Scientist: The target is a CARD domain-containing protein from Percomorphaceae, possibly just one domain of it: MLLTVYSQFIDRVSEPVLKKLLDKLLEQHVINDQEMESVRSQQSRADKARDVIDTVRRKGSKASSLLIDALCEEDPCLFTELNLM

The starting antibody Fv, numbered sequentially along each chain, is: VH: EVQLVESGGGLVQPGGSLRLSCVASGLKVSRRAMSWVRQAPGKGLEWVSAIRALDGDTYYSDSVKGRFTISRDSSMNTLYLQMDSLRVEDTAVYFCARYLVLLYSSAGGNPPSLEYWGQGTLVTVSS VL: QSVVTQPPSVSAAPGQKVTISCSGGSFLGDLIAVSWYQQLPGTAPKLLIYDNSDRPSGIPDRFSGSKSGTSATLDITGLQTGDEADYYCGTFDNSRGSFVFGGGTKLTVL

This is the structural model for those sequences.
Amino acid sequence: MLLTVYSQFIDRVSEPVLKKLLDKLLEQHVINDQEMESVRSQQSRADKARDVIDTVRRKGSKASSLLIDALCEEDPCLFTELNLM
Amino acid sequence: EVQLVESGGGLVQPGGSLRLSCVASGLKVSRRAMSWVRQAPGKGLEWVSAIRALDGDTYYSDSVKGRFTISRDSSMNTLYLQMDSLRVEDTAVYFCARYLVLLYSSAGGNPPSLEYWGQGTLVTVSS
Amino acid sequence: QSVVTQPPSVSAAPGQKVTISCSGGSFLGDLIAVSWYQQLPGTAPKLLIYDNSDRPSGIPDRFSGSKSGTSATLDITGLQTGDEADYYCGTFDNSRGSFVFGGGTKLTVL
């Protein structure tokens, strides 16, 4: 199995960081209230992380860039460990 | 609206030095890797240098290692290229560029691409 | 020259289709994404395609990209005289921590 940045994000992002990322994405209108509640309804941290990244992915490169900016701010260590440029 | 504006190009003699600047607006220079890319007259694009987001690790092409230094100043939101020991073959238009990075890829890797470009600044190294 | 190879030139008439190839052996393996850049005469390069096939906002769908194995292609359909430019593929070289451009392809619209 190839280890991708996608799978590494899902494996490594913490639930407290996910909550902060979601707050920033809602604030910036990247996601709406229904999408926020969809993520919150997931049973596991990994499923929440997957739902966040898949939702942002469907919205295009601007939304993806905003998630990466938020990650850089909220968890700079993880940002560096993902070898993001 | 994102803009990158290079300056500092000019005419310089071999062995001389020059510092290029790239002032960014609409983005923070420390939040993505950035690069200098050059293009000699009538030639293709040549990647010169990069500086990584956050930790600021630097990378250089073999053609410029030991002579050029990439840096940034977050307070001025500016990327720099210090060019020392200049040679005639360094004559080129120099562009600054900012990477697009994604958390996913159909290829499975980290797919950086150069999303935003400045208009370039000309450096001429001539006797 | 470049370890990523492009044909030096391609040409076709207005309204026609051209395909520009980008070959790089190990640089274009399964895990490596390709981006494409258009450089109109006297201007800075512009990102046309990222992640093999995705278009930034504002790039019309007559520009399309694909990748199979160690080869990538840029297809341009409905050629216009304004498409006359140099085209570069680019990719990230994980082994050197650097970005690599192909040698470039000059498109002439006859």
């Amino acid at each position: 199995m190839l280890l991708t940045v996608y799978s590494q994000f899902i494996d490594r992002v913490s639930e407290p960081v996910l909550k902060k990322l979601l707050d920033k994405l809602l604030e910036q209108h990247v996601i709406n209230d229904q999408e926020m509640e969809s993520v919150r309804s997931q049973q596991s941290r990994a499923d929440k992380a997957r739902d966040v990244i898949d939702t942002v992915r469907r919205k295009g490169s601007k939304a993806s860039s905003l998630l990466i900016d938020a990650l850089c701010e909220e968890d700079p260590c993880l940002f560096t460990e993902l070898n993001l440029m | 609206e994102v803009q990158l504006v290079e300056s500092g190009g000019g005419l310089v003699q071999p062995g001389g030095s020059l510092r290029l600047s790239c002032v960014a607006s609409g983005l923070k220079v420390s939040r993505r890797a950035m690069s200098w890319v050059r293009q000699a007259p009538g030639k293709g694009l040549e990647w010169v240098s990069a500086i990584r987001a956050l930790d600021g690790d630097t990378y250089y092409s073999d053609s410029v290692k030991g002579r050029f230094t990439i840096s940034r100043d977050s307070s001025m939101n500016t990327l720099y290229l210090q060019m020392d020991s200049l040679r005639v073959e360094d004559t080129a238009v120099y562009f600054c560029a900012r990477y697009l990075v994604l958390l996913y890829s159909s290829a499975g890797g980290n797919p950086p691409s150069l999303e935003y470009w400045g208009q370039g600044t000309l450096v001429t190294v001539s006797s | 020259q470049s370890v990523v190879t492009q044909p030096p030139s391609v040409s076709a008439a207005p309204g026609q289709k051209v395909t520009i190839s980008c070959s790089g052996g190990s640089f274009l393996g399964d895990l490596i994404a390709v981006s494409w850049y258009q450089q109109l005469p006297g201007t800075a390069p512009k990102l046309l395609i990222y992640d093999n096939s995705d278009r930034p906002s504002g790039i019309p769908d007559r520009f399309s990209g694909s990748k199979s194995g160690t080869s990538a292609t840029l297809d341009i359909t409905g050629l216009q005289t304004g498409d006359e430019a140099d085209y570069y593929c680019g990719t990230f070289d994980n082994s050197r921590g650097s970005f690599v451009f192909g040698g470039g392809t000059k498109l002439t619209v006859l």

Where does it sit?

Colleague: On a mostly helical surface and the C-terminal tail. VH CDR-H3 reaches the target's hydrophobic I53, L67, I68 and L84, CDR-H1 faces acidic D69 and E73, and several loops surround M85. All structures and outcomes here are computed, and none is confirmed by experiment. Residues without a VH or VL label are the target's.

Scientist: What does VH P112K do in CDR-H3?

Colleague: The modelled interface improves greatly, making this the current lead. Proline rests against M85, whereas lysine hydrogen-bonds to the N83 backbone. A flexible donor may suit the tail's exposed carbonyls, though removing proline could also relax the loop.

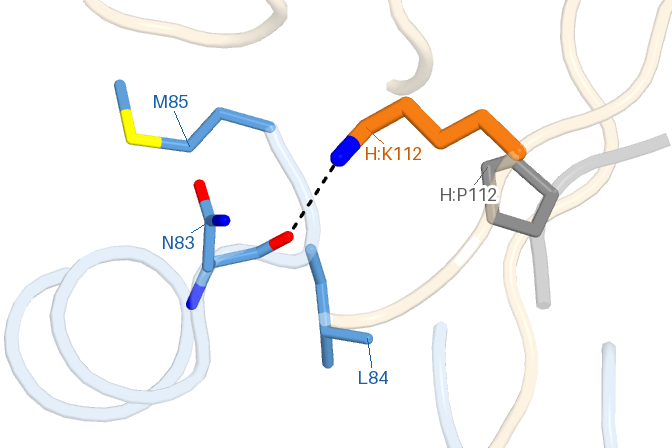
VH P112K near target N83, L84 and M85, with the old side chain gray, the new one orange and target residues blue. Throughout, dashed lines are the polar contacts of just the one model drawn; the text goes by what most predictions agree on, which may be fewer bonds.

Scientist: And VH R32Q+D55S, in CDR-H1 and CDR-H2?

Colleague: Computed binding goes down. Arginine forms a salt bridge with D69, hydrogen-bonds to the S65 backbone and lies against I68; glutamine only hydrogen-bonds to D69. VH S55 also gives up the aspartate's contact with M85. The lost charge pair is a plausible cause, but the substitutions aren't separated.

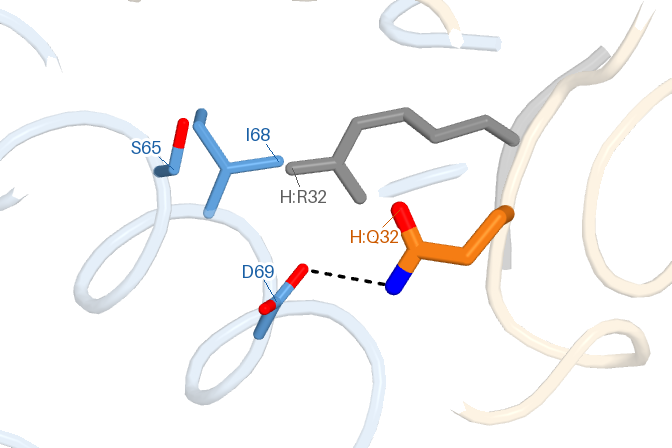
VH R32Q with target S65, I68 and D69.

Scientist: What about VH R31N in CDR-H1, with VL N52S+P56I in CDR-L2?

Colleague: The predicted effect is positive, and all three enter the current lead. VH N31 retains the arginine's contact with C72 and adds a hydrogen bond to E73, which now also pairs with VH K28. VL position 52 stays off the target, and VL I56 just grazes S61. The contacts point toward CDR-H1 without isolating its contribution.

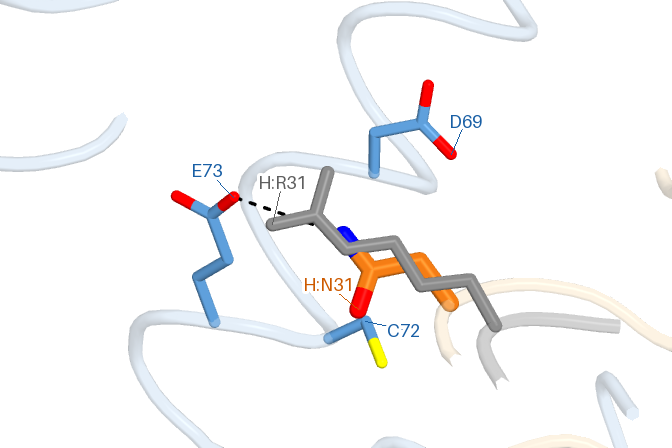
VH R31N with target D69, C72 and E73.

Scientist: How does VH R98Y fare, at the base of CDR-H3?

Colleague: It is strongly disfavored by the calculation. The arginine forms a salt bridge with D69, which tyrosine hardly reaches. That carboxylate apparently wants a positive partner here.

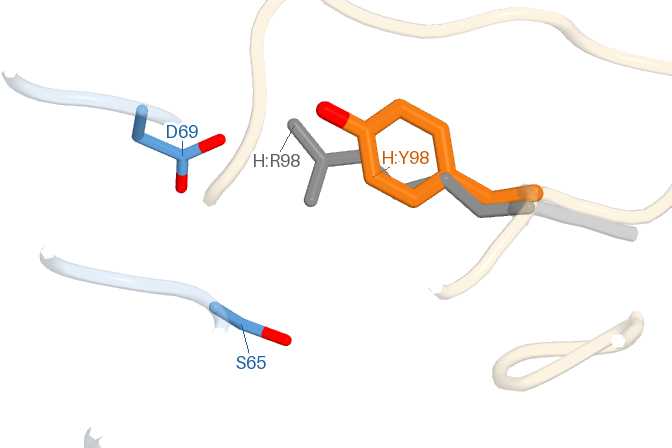
VH R98Y with target S65 and D69.

Scientist: Back in CDR-H1, VH N31D?

Colleague: The modelled interface deteriorates. Asparagine's contacts with C72 and E73 give way to a negative charge near D69, and the VH K28 salt bridge disappears. Aspartate is almost the same size, so repulsion and the missing donor are the likely reasons.

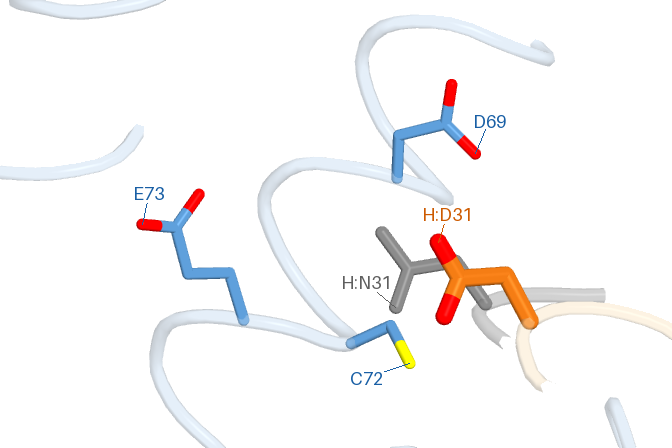
VH N31D with target D69, C72 and E73.

Scientist: What happens with VH Y104R in CDR-H3 and VL L31G in CDR-L1?

Colleague: Computed binding goes up, and this candidate becomes the current lead. Tyrosine leans on R57 and hydrogen-bonds to S64. Arginine instead lies against Y6, pairs with target D54 and makes a backbone hydrogen bond with R57. VL D51 and VL D54 also gain salt bridges to R57. Better charge matching may explain it, although VL position 31, away from the target before and after, could act indirectly.

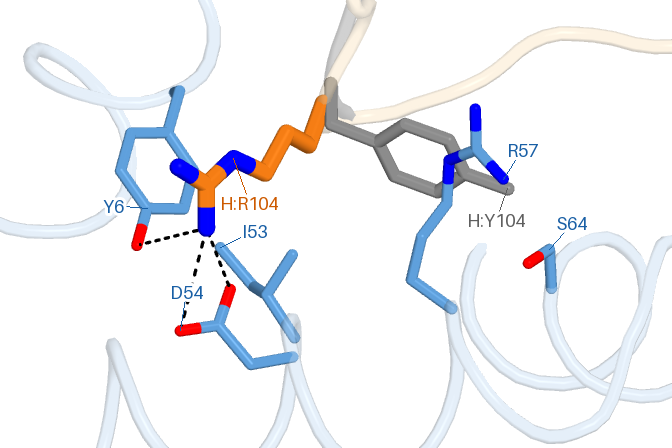
VH Y104R with target Y6, I53, D54, R57 and S64.

Scientist: And VH L100I with VL F92P, in the two CDR3 loops?

Colleague: The predicted effect is sharply negative, with no reliable placement of the antibody. In the current lead, the leucine touches S61 and the phenylalanine M85. Beta branching or proline could distort these loops, but that is conjecture.

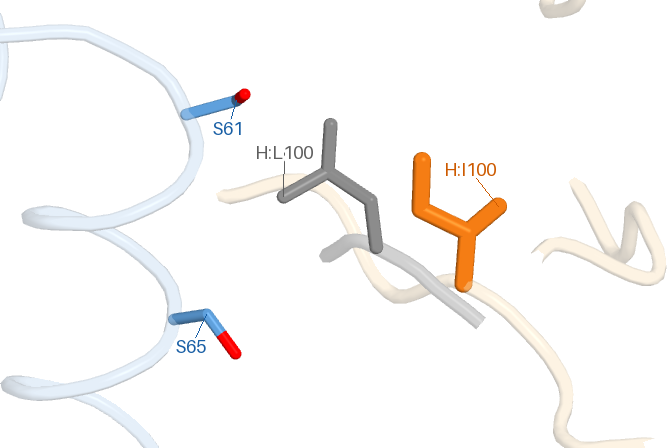
VH L100I with target S61 and S65.

Scientist: What does VH G108Y do in CDR-H3?

Colleague: The calculation disfavors it. Glycine brushes T4, while tyrosine finds no lasting partner. VH R32 and VH A33 lose hydrogen bonds elsewhere, so the bulkier residue perhaps shifts the loop and the pose.

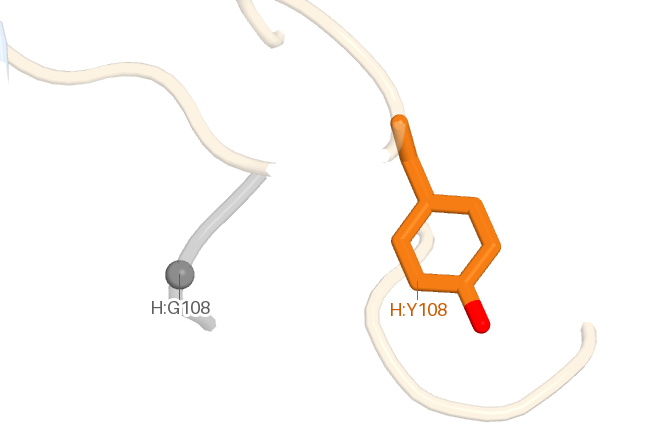
VH G108Y, with the old binder laid onto the new pose and no target residue close enough to draw.

Scientist: How about VL D54E in CDR-L2?

Colleague: Computed binding is essentially unchanged, so the current lead keeps aspartate. Both acids form a salt bridge with R57, suggesting some tolerance for length.

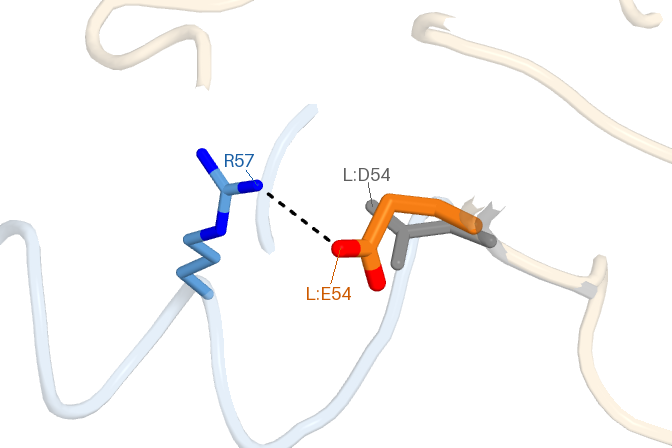
VL D54E with target R57.

Scientist: And the framework substitution VL Y50S?

Colleague: The modelled interface deteriorates markedly. Tyrosine covers S61 and hydrogen-bonds to its backbone. Serine also has a hydroxyl, but seems too short to do either.

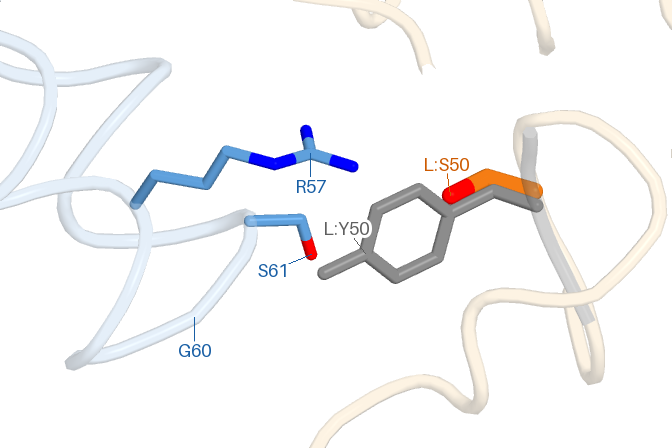
VL Y50S with target R57, G60 and S61.

Scientist: What about VH L103T in CDR-H3, with VL D54G+I56N?

Colleague: Computed binding falls steeply, and the complex cannot be modelled with confidence. The leucine nestles among F9, I53, L67, I68 and L84, with a backbone hydrogen bond to Y6. Smaller, polar threonine would probably fill that pocket poorly. However, the VL substitutions also remove the acid facing R57 and the isoleucine skimming S61, so the cause may be shared.

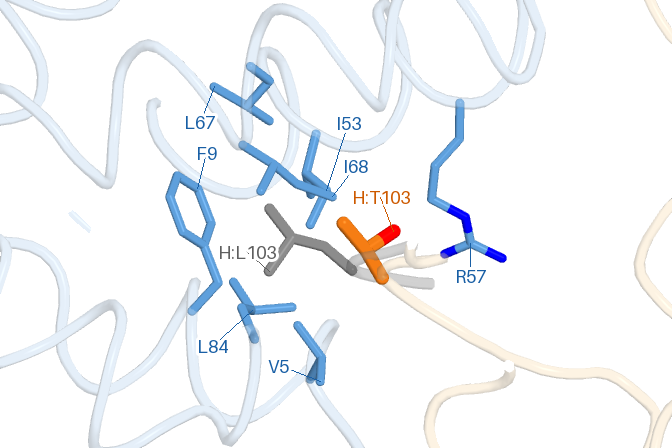
VH L103T with target V5, F9, I53, R57, L67, I68 and L84.

Scientist: What does VH R32V give in CDR-H1?

Colleague: A large negative predicted effect, again without a dependable pose. Valine lacks the charge, donors and reach that arginine uses at D69, S65 and I68. Together with the glutamine candidate, this suggests a need for a long, positive side chain.

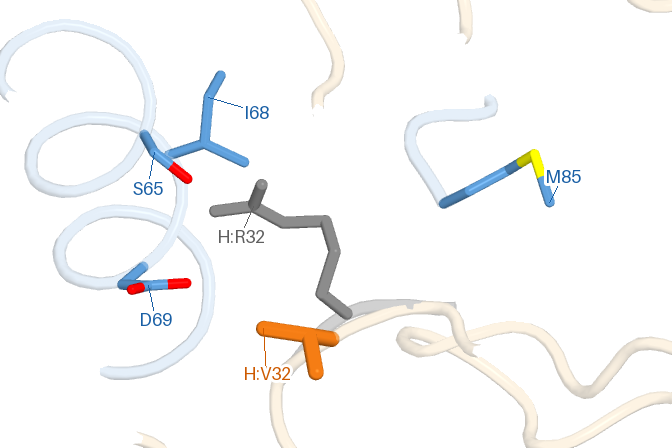
VH R32V, laid onto the earlier design's pose, with target S65, I68, D69 and M85.

Scientist: And VH R104P with VL Y50F?

Colleague: The pair is heavily disfavored by the calculation. Proline touches V5, Y6 and I53, but loses the salt bridge to target D54 and the hydrogen bond to R57. Phenylalanine still covers S61 without bonding to its backbone. Nonpolar contact seems a poor replacement, though neither substitution is tested alone.

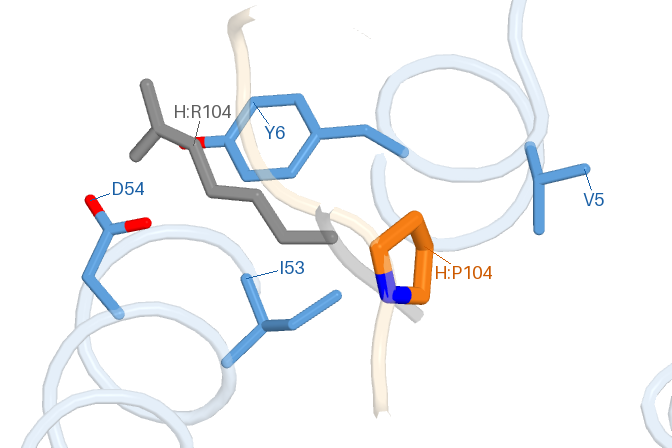
VH R104P with target V5, Y6, I53 and D54.

Scientist: How does VH L100Y fare in CDR-H3?

Colleague: Computed binding goes down substantially. Tyrosine lies against S65 rather than S61, and VH E115 loses its hydrogen bond to S61. With the isoleucine candidate also disfavored, leucine's particular shape may matter.

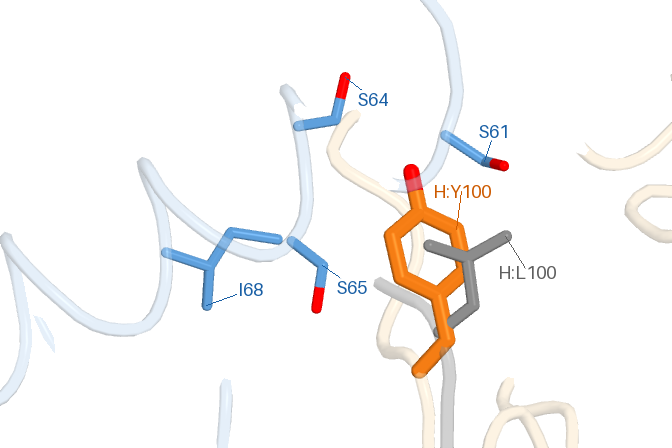
VH L100Y with target S61, S64, S65 and I68.

Scientist: What about VH L102M+R104L+N110E, all in CDR-H3?

Colleague: The modelled interface deteriorates badly. Methionine settles against R57, where leucine only skims R57, S64 and L84, and VH position 110 still touches V5. VH L104 keeps the Y6 contact and the R57 hydrogen bond and adds I53, but cannot pair with target D54. That loss, or the vanished bond from VH E115 to S61, may contribute.

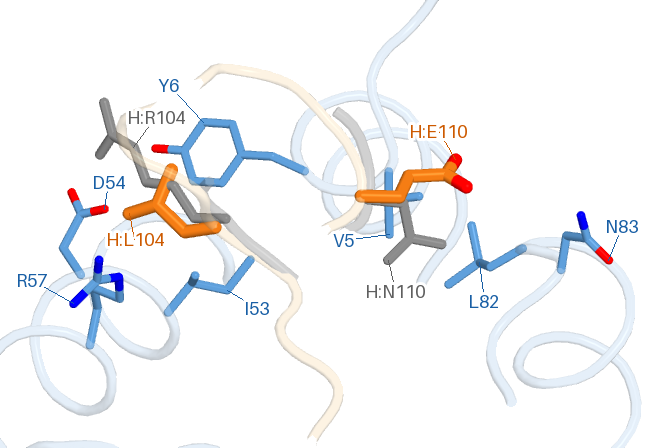
VH R104L+N110E with target V5, Y6, I53, D54, R57, L82 and N83.

Scientist: And VH R98L+Y99F+G108T, in the same loop?

Colleague: The predicted effect is strongly negative, and no trustworthy pose emerges. In the current lead, VH Y99 has no consistent partner and VH G108 hardly meets T4. Removing the arginine that pairs with D69 is the likeliest cause, since tyrosine there is also disfavored.

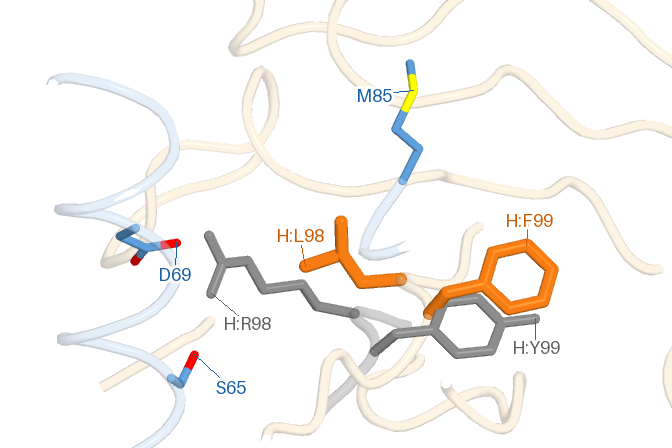
VH R98L+Y99F with target S65, D69 and M85.

Scientist: What happens with VH K28R+A53I+R104K, across the three VH loops?

Colleague: Computed binding drops a long way, leaving the pose uncertain. The residues facing E73 and target D54 stay positive, so preserving charge is not enough here. Isoleucine might crowd the spot where alanine touches F79 and bonds to the M85 backbone, but the contacts cannot settle it.

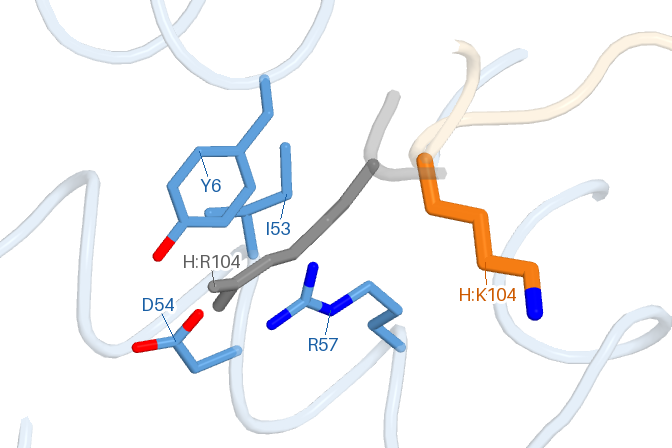
VH R104K with target Y6, I53, D54 and R57.

Scientist: Which design comes out best overall?

Colleague: The current lead, with VH R31N+Y104R+P112K and VL L31G+N52S+P56I. Its modelled interface is confident and greatly improved over the start: VH: EVQLVESGGGLVQPGGSLRLSCVASGLKVSNRAMSWVRQAPGKGLEWVSAIRALDGDTYYSDSVKGRFTISRDSSMNTLYLQMDSLRVEDTAVYFCARYLVLLRSSAGGNPKSLEYWGQGTLVTVSS VL: QSVVTQPPSVSAAPGQKVTISCSGGSFLGDGIAVSWYQQLPGTAPKLLIYDSSDRISGIPDRFSGSKSGTSATLDITGLQTGDEADYYCGTFDNSRGSFVFGGGTKLTVL

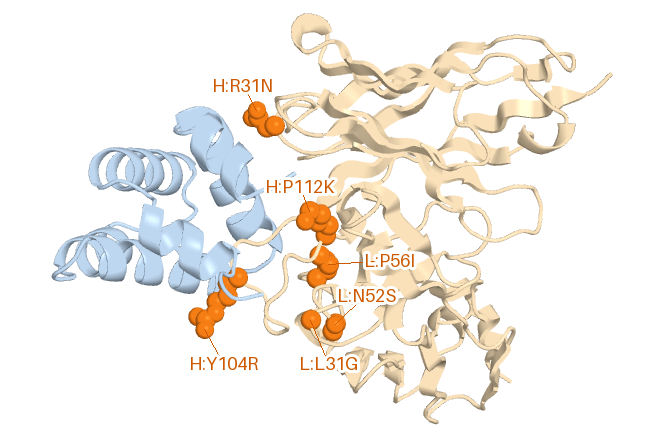
The final complex, with the target pale blue, the binder pale orange and side chains that differ from the start as orange spheres.

Scientist: So what does this target want from a binder?

Colleague: The predictions favor a hydrophobic anchor surrounded by matched charges. VH L103 fills the pocket, VH V101 meets L84, and VH L54 covers C72, P76 and F79. Arginines at VH 32 and 98 pair with D69, and one at VH 104 with target D54. VH K28 and neutral VH N31 engage E73, while VL D51 and either acid at VL 54 face R57.

Around S61, the predictions favor leucine at VH 100 and tyrosine at VL 50. At the tail, they favor lysine over proline at VH 112, which touches M85 in the final model, alongside backbone bonds from VH A33 and VH A53.

They argue against removing those arginines, putting an acid at VH 31, shortening VL 50, or placing tyrosine at VH 100 or 108. The preferences at VH 103 and 104 are less certain, because those positions only change alongside others.